# Mutational analysis of a minibinder against Winkia gamma-glutamylcyclotransferase

## Sequences and site

Target, gamma-glutamylcyclotransferase from Winkia (possibly a single domain): METTYRPFFVYGTLRPGETNNEAILGSHVEETAPAILHGYRLLLTPSYPMAVPTKDQGSQILGEIIYVARENFESILEDMDELEGYWGEGSSENLYTRVIARPALANGPRAGKEVETYLYVATQNALEQNASYTCPSSTGDWTKREQDFSE

Starting minibinder, 64 residues: SVQEKIEILKSYKEKIVKGKGSKKDKKFVLEIAEELHNRFENKEIVLPYAVLTLVNKLIYYAKQ

Co-folded model of the target and the binder:
């Protein structure tokens, strides 16, 4: 029943201004902070990105840490799991799996401080499903994707 | 409706992805899939990643 409260690191369609932000997070956002996730690389599909771990610690993904109201946390977690196609640990149908990560705050007086967040990471299934048209992001920033996806 | 369009795309998925769709099938599927993609990109509709994956695949394979 009860899952430990943590904020979310978002890097794609849930980022402020992106299509899924209002639908899933809506008015339940208490704070949003720009952040950088190291040790992951960003892969692009035409409509959403995939985060995958990499041994290159200089590789990074830019995004935001989203703090949601505690009273809505469980409901939001269920909605995010459904959006991301996460059906539980070990499910072969998962597109993403939910893990714990430590992105660092990008700016402000607390820049560089790490925050423990939930993160959705692409599974091998997601990579295989999108293999024919996936391309790497040159910036690690979903909002700059047009540079990489244009022919 | 959006849900009806999603169900149509699901019914064509295997045929199109396996390269067995007719020229007419590919054109029909592409029209629907590109509409959903464009509406999602324009923030007119919300779609989960499973549906976006279906749309991505169909656009790619219908153009092959």
């Amino acid at each position: 029943m009860e899952t430990t409260y943590r904020p979310f690191f978002v890097y794609g369609t849930l980022r402020p201004g992106e299509t899924n932000n209002e639908a899933i997070l809506g008015s339940h956002v208490e704070e949003t902070a720009p952040a950088i996730l190291h040790g992951y690389r960003l892969l692009l599909t035409p409509s959403y990105p995939m985060a995958v771990p990499t041994k290159d610690q200089g590789s990074q993904i830019l995004g935001e840490i989203i703090y949601v109201a505690r009273e809505n946390f469980e409901s939001i977690l269920e909605d995010m799991d459904e959006l991301e196609g996460y059906w539980g640990e070990g499910s072969s149908e998962n597109l993403y799996t939910r893990v714990i990560a430590r992105p660092a705050l990008a700016n402000g007086p607390r820049a560089g401080k790490e925050v423990e967040t939930y993160l959705y990471v692409a599974t091998q299934n997601a990579l295989e499903q999108n293999a024919s048209y996936t391309c790497p992001s040159s910036t690690g920033d979903w909002t700059k994707r047009e540079q990489d996806f244009s022919e | 409706s959006v849900q009806e369009k999603i169900e149509i795309l699901k019914s064509y998925k295997e045929k199109i992805v396996k390269g067995k769709g007719s020229k007419k099938d590919k054109k029909f599927v592409l029209e629907i899939a590109e509409e959903l993609h464009n509406r999602f990109e324009n923030k007119e509709i919300v779609l989960p990643y499973a549906v976006l994956t279906l749309v991505n695949k169909l656009i790619y394979y219908a153009k092959q």

The site includes the target's T13 and G17 to A23, the stretch T45 to Y48, a patch formed by L83, E84 and Y96, and the segment Q129 to Y133. The binder meets it with helix 2 (H37, F40, E41), a connecting loop (K43, V46) and helix 3 (Y49 to Y61).

All structures are computed, and each outcome is a prediction drawn from scoring the modelled interface, not a measurement. Each step mutates the binder and is compared with the parent, the best design up to that point.

## Step 1: L52N

L52N ranks lower than the parent. Both leucine and asparagine at this helix 3 position lie against the target's S47 and Y48, but the amide gains no hydrogen bond. A nonpolar side chain probably suits the tyrosine ring better than a polar group with no partner. L52 stays.

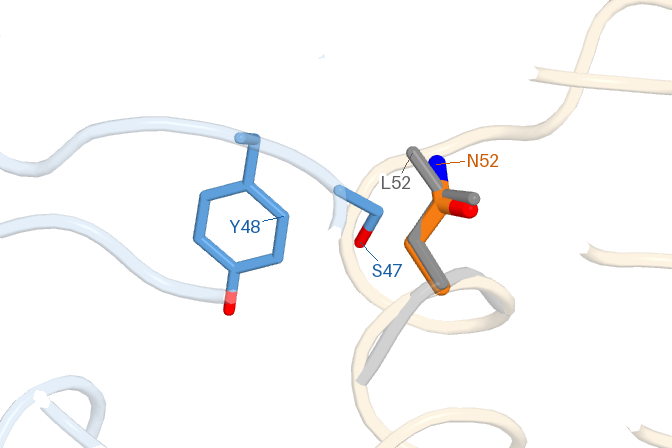
L52N beside target S47 and Y48, with the old side chain in gray, the new one in orange and target residues in blue. These views use one predicted model apiece and draw its polar contacts as dashes; the discussion ignores those that don't recur across predictions.

## Step 2: E41I + T53N

The predicted effect of E41I + T53N is strongly negative. In the parent, E41 on helix 2 forms a salt bridge with target R145, and T53 on helix 3 hydrogen-bonds to target Y48. Isoleucine cannot pair with arginine, and asparagine places its polar atoms differently from threonine. The mutant cannot be positioned reliably on the target, so neither mutation can be singled out. Both are discarded.

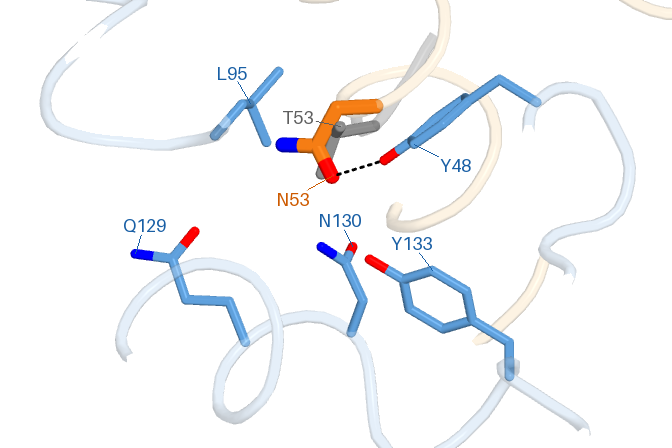
T53N with target Y48, L95, Q129, N130 and Y133.

## Step 3: Y49K

With Y49K, the modelled interface improves. Lysine at this helix 3 position retains the tyrosine's packing against target Y48, E84 and Y96, along with its backbone hydrogen bond to target L83. It gives up contact with target T13 but adds a salt bridge to E84. Supplying that carboxylate with a partner plausibly outweighs the loss. This design becomes the parent.

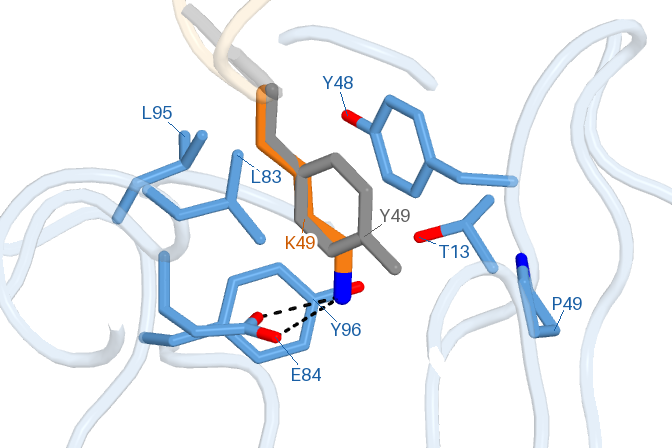
Y49K among target T13, Y48, L83, E84 and Y96.

## Step 4: L47V + P48T

L47V + P48T is predicted to be neutral. In the binder's loop, residue 47 only grazes the target before and after, and threonine rests on target L83 as proline did. The salt bridge from binder E41 to target R145 disappears without an evident net cost, suggesting that it is not essential. The parent is retained.

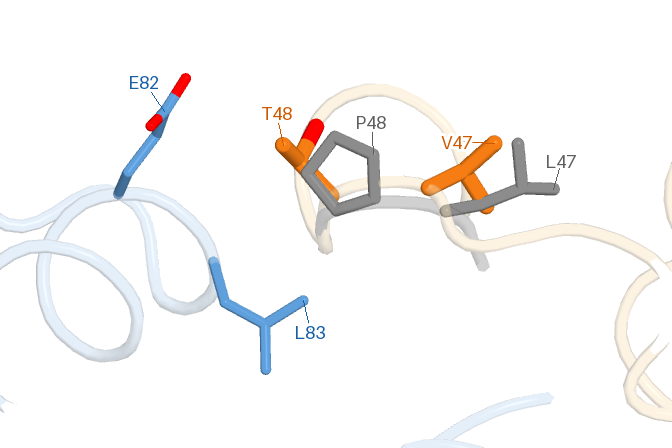
P48T and L47V near target E82 and L83.

## Step 5: K57Y

K57Y is inferior by the score. The helix 3 lysine hydrogen-bonds to target Q129 and lies along Y133, whereas tyrosine makes only marginal contact with either. Binder P48 also loses its packing on target L83. A flexible chain with a terminal donor appears to reach this surface better than a rigid ring, and K57 is kept.

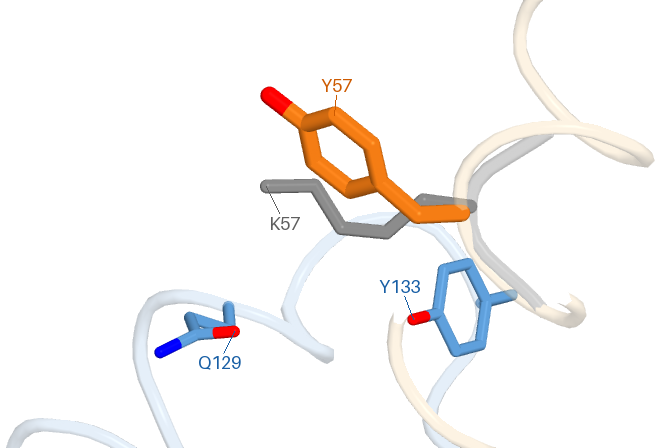
K57Y next to target Q129 and Y133.

## Step 6: P48S + N56D

P48S + N56D ranks far lower. In the parent, the loop proline rests on target L83, while N56 on helix 3 hydrogen-bonds to target T45, S47 and N130 and packs against P46 and Y133. Serine may loosen the loop, and aspartate replaces a neutral amide with a charge. No dependable binding arrangement is predicted, and this step cannot separate the two effects. Neither is adopted.

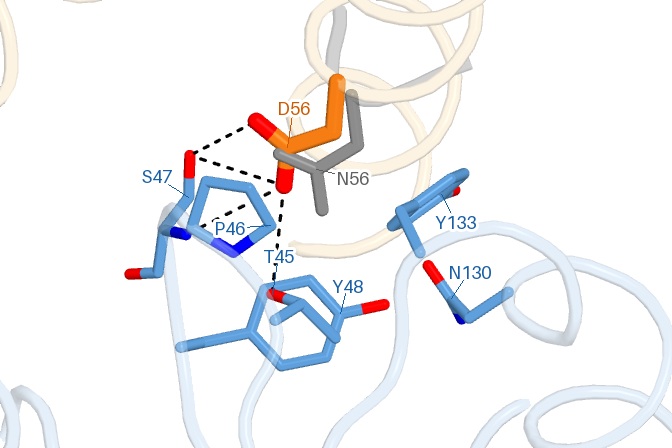
N56D with target T45, P46, S47, N130 and Y133.

## Step 7: F40Y + K49R

The modelled interface deteriorates with F40Y + K49R. On helix 2, tyrosine hydrogen-bonds to target T19 and N20 but loses the phenylalanine's packing on T13. Arginine preserves the lysine's contacts, including the salt bridge to target E84, and adds a hydrogen bond to T13. Binder P48 slips off target L83. Lost packing may outweigh the new polar contacts, though the cost cannot be assigned to one mutation. The parent stands.

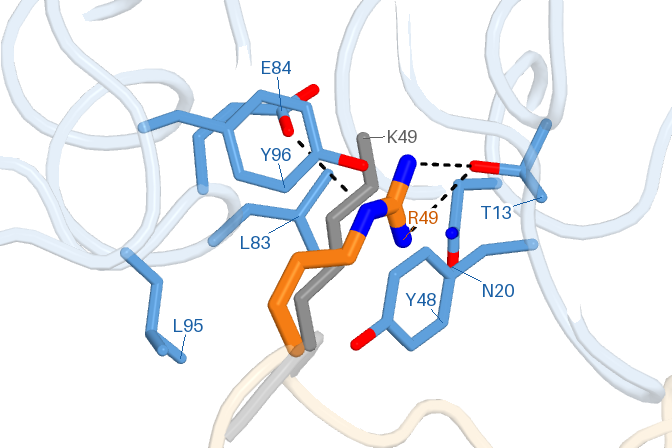
K49R among target T13, Y48, L83, E84 and Y96.

## Step 8: K43H + P48Y

K43H + P48Y leaves the ranking essentially unchanged. Histidine in the loop trades the lysine's hydrogen bond to the target G17 backbone for one to T19, against which it still packs. The tyrosine spreads over target E82 as well as L83, and binder K49 also gains packing on L83. The added contact brings no net predicted benefit, and the pair is not carried forward.

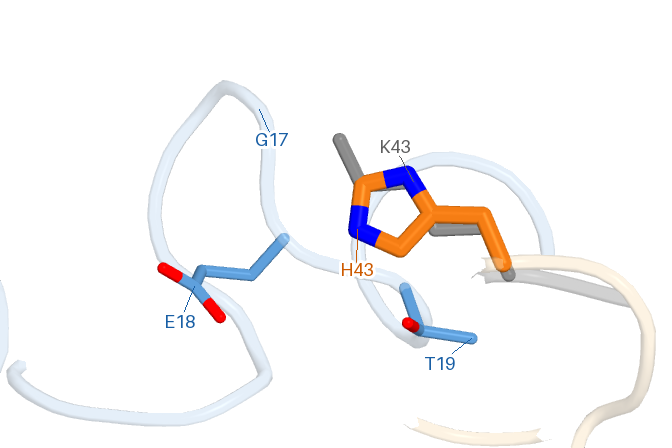
K43H beside target G17, E18 and T19.

## Step 9: K49H + Y61W

K49H + Y61W is superior by the score. Histidine replaces the salt bridge with hydrogen bonds to both target T13 and E84, while keeping the packing on target Y48 and Y96 and the backbone bond to L83. Further along helix 3, tryptophan loses the tyrosine's hydrogen bond to target S132 and finds no stable contact. Binder F40 gains packing on target N20.

A compact ring serving two polar partners is a plausible source of the gain, but the mutations are not tested apart. Both enter the parent.

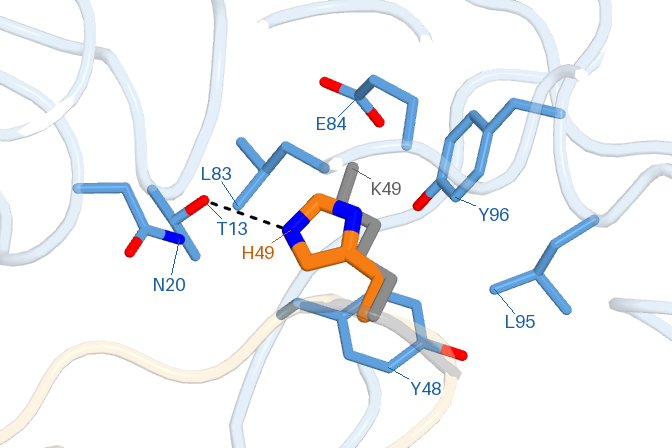
K49H among target T13, Y48, L83, E84 and Y96.

## Step 10: H49F

H49F is predicted to be strongly deleterious. Phenylalanine packs against target T13, Y48, E84 and Y96 and keeps the backbone bond to L83, but it cannot hydrogen-bond to T13 or E84. Binder P48 also loses contact with L83. Covering a hydroxyl and a carboxylate with a nonpolar ring probably leaves them unsatisfied, so aromatic packing alone seems insufficient. H49 remains.

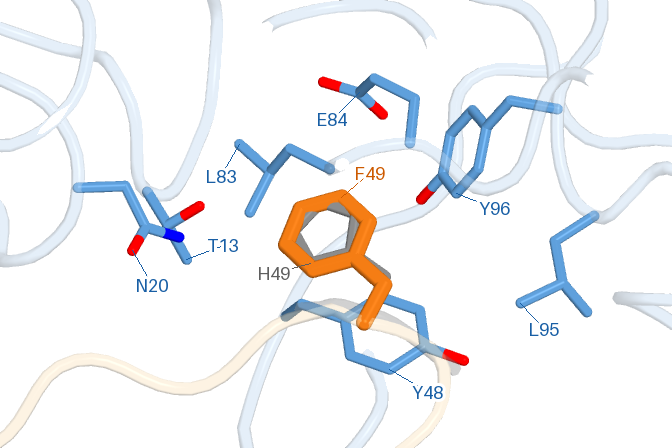
H49F among target T13, Y48, L83, E84 and Y96.

## Step 11: N56D

On its own, N56D ranks far below the parent. Aspartate still hydrogen-bonds to target T45 and S47 and packs against P46 and Y133. It even adds a bond to the S47 backbone, and binder H37 gains one to S47 too. These contacts do not explain the result, although desolvating a negative charge with no positive partner is a likely cost. The same mutation may account for much of the loss in step 6. N56 is kept.

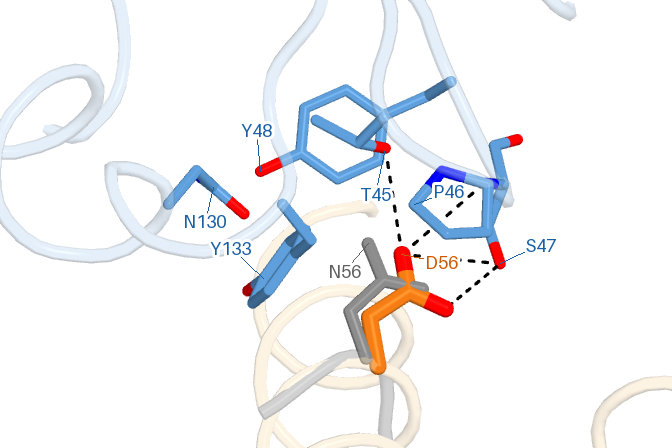
N56D with target T45, P46, S47 and Y133.

## Step 12: L47F + P48T

The predicted effect of L47F + P48T is positive. Where leucine only brushed target N20 and L83, F47 forms a hydrogen bond to N20 through its backbone. Threonine takes over the proline's packing on L83, and binder V46 gains contact with target T19.

Because the new bond uses the main chain, the gain may reflect a better seated loop. P48T was also part of the neutral pair in step 4, which hints at a role for F47, but the parent was different and neither mutation is isolated. The double mutant becomes the parent.

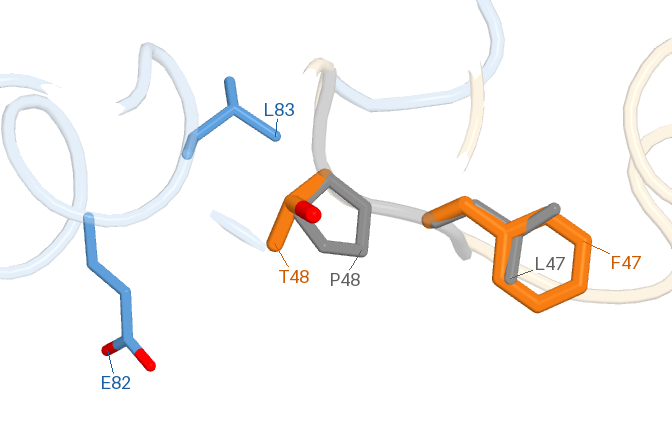
P48T and L47F near target E82 and L83.

## Step 13: F40Y + F47V

F40Y + F47V ranks lower. Tyrosine hydrogen-bonds to target T19 and N20 but leaves T13, while valine loses the backbone bond to N20 and only skims L83. Binder E41, V46 and H49 also lose contacts with target R145, T19 and Y96, respectively. The spread of losses suggests a small shift in how the binder sits. Both mutations are dropped.

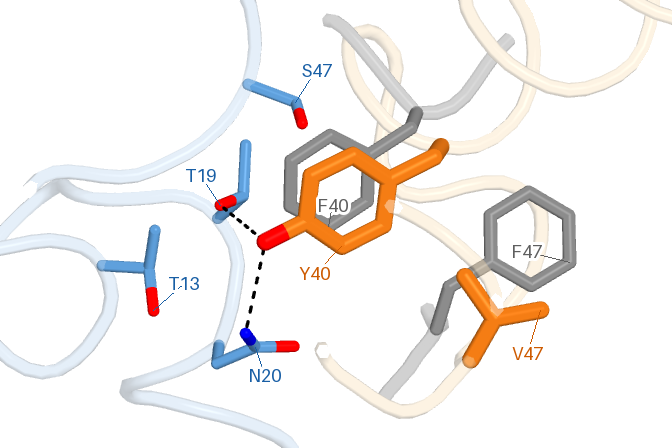
F40Y and F47V with target T13, T19, N20 and S47.

## Step 14: F40Y

F40Y alone is predicted to be deleterious. The tyrosine keeps the packing and backbone hydrogen bond at target T19 but no longer packs against T13 or N20, and binder F47 loses its bond to N20. All three designs containing Y40 lack the T13 packing, which suggests that the extra hydroxyl displaces the ring. The parent keeps F40.

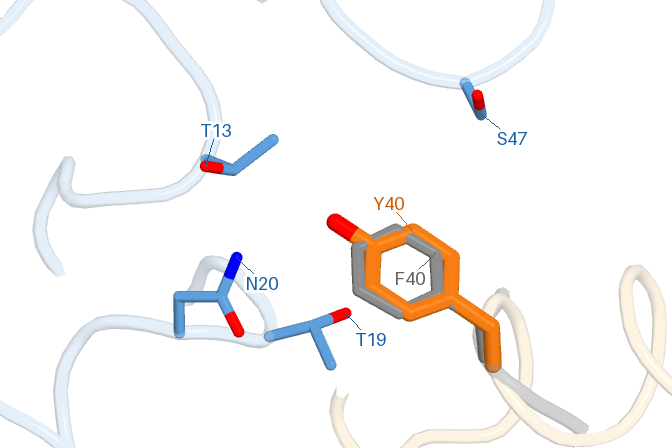
F40Y with target T13, T19, N20 and S47.

## Step 15: K43V

The modelled interface deteriorates sharply with K43V. Valine still touches target T19 but cannot donate the lysine's hydrogen bond to the G17 backbone. Binder F40 shifts toward target S47, losing its packing on T13 and N20 and its backbone bond to T19. Since histidine was tolerated within the pair in step 8, a side chain that hydrogen-bonds to this target loop may help hold F40 in place. K43 stays.

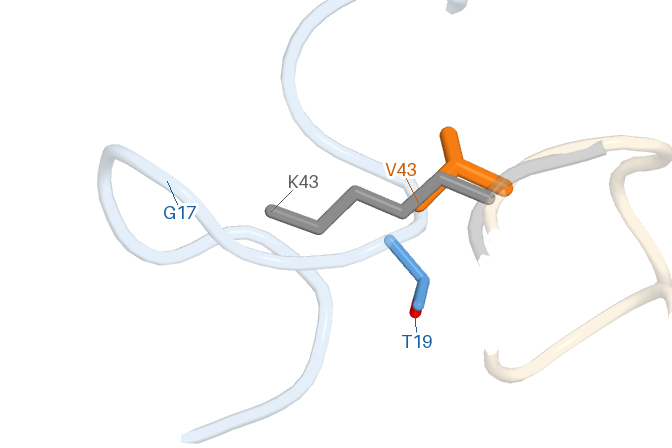
K43V beside target G17 and T19.

## Step 16: F40V

F40V is far inferior by the score. The phenylalanine spans target T13, T19 and N20, whereas valine scarcely reaches T19. Binder V46 and K57 lose packing on target T19 and Q129, and the bond from binder F47 to target N20 disappears. Valine is nonpolar but apparently too short to fill this space, and it is not adopted.

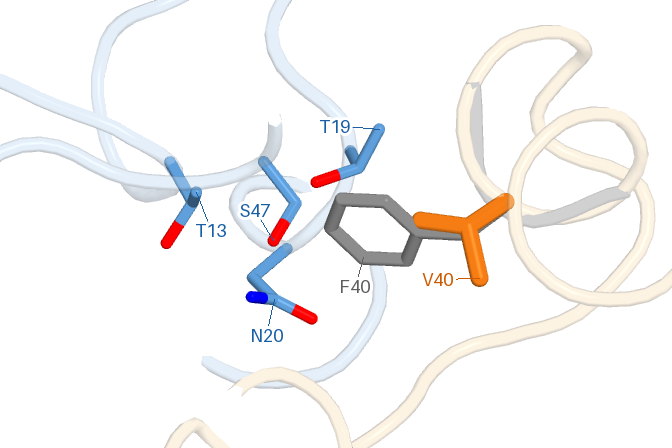
F40V with target T13, T19, N20 and S47.

## Step 17: F40K

For F40K, the predicted effect is large and negative. Lysine lies against target T19 and S47 and hydrogen-bonds to the S47 backbone, abandoning T13 and N20. The binder's V46, F47 and K57 lose the same contacts as with valine. A long, charged chain seems unable to substitute for the flat ring, and the parent is unchanged.

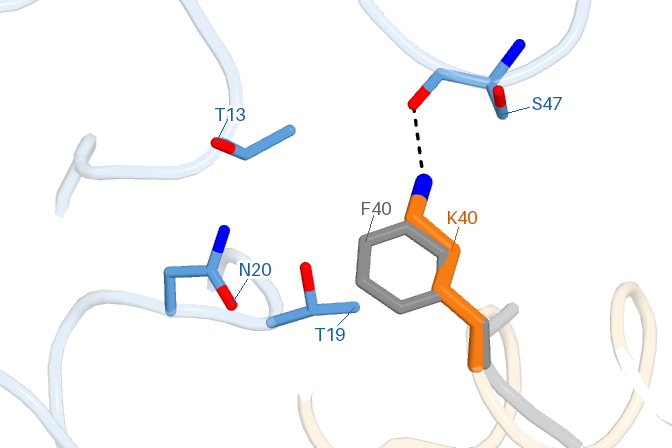
F40K with target T13, T19, N20 and S47.

## Final design

The best design is the one from step 12: SVQEKIEILKSYKEKIVKGKGSKKDKKFVLEIAEELHNRFENKEIVFTHAVLTLVNKLIYWAKQ

It differs from the start by L47F + P48T + Y49H + Y61W, with position 49 passing through lysine. It ranks far higher than the starting design, and its interface is predicted with confidence.

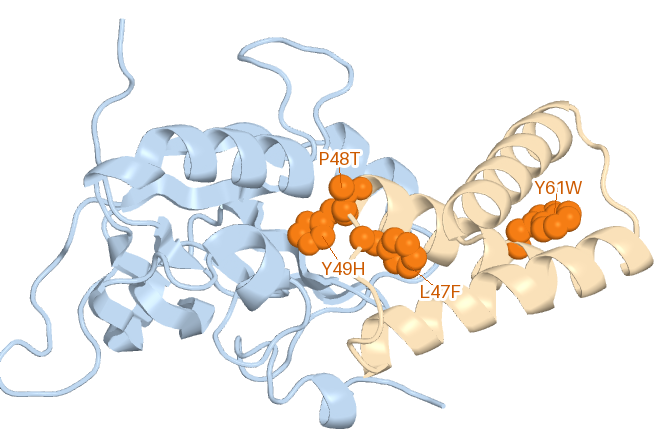
The final complex, with the target in pale blue, the binder in pale orange and side chains that differ from the start as orange spheres.

## What the predictions favor at this site

Binder positions 40, 43, 49 and 56 show the largest effects of single mutations. At 40, the predictions favor phenylalanine lying across target T13, T19 and N20, over tyrosine and especially over valine or lysine. At 43, they favor a side chain that can hydrogen-bond to the target's G17 to T19 loop. Position 49 appears to need a polar partner for target E84 that also packs against target Y48 and Y96, with histidine present in the best design. At 56, a neutral amide suits target T45 and S47.

Supporting contacts come from binder L52 against target S47 and Y48, and from binder K57 at target Q129 and Y133. In the loop, F47 and T48 are favored as a pair, though position 48 accepts several residues in combination with other mutations. The contribution of W61, which has no stable target contact, is unresolved.

The predictions argue against valine at 43, a purely nonpolar ring at 49, asparagine at 52, a negative charge at 56 and tyrosine at 57. An extra hydrogen bond is no guarantee of a higher rank when it comes with lost packing or an unpaired charge.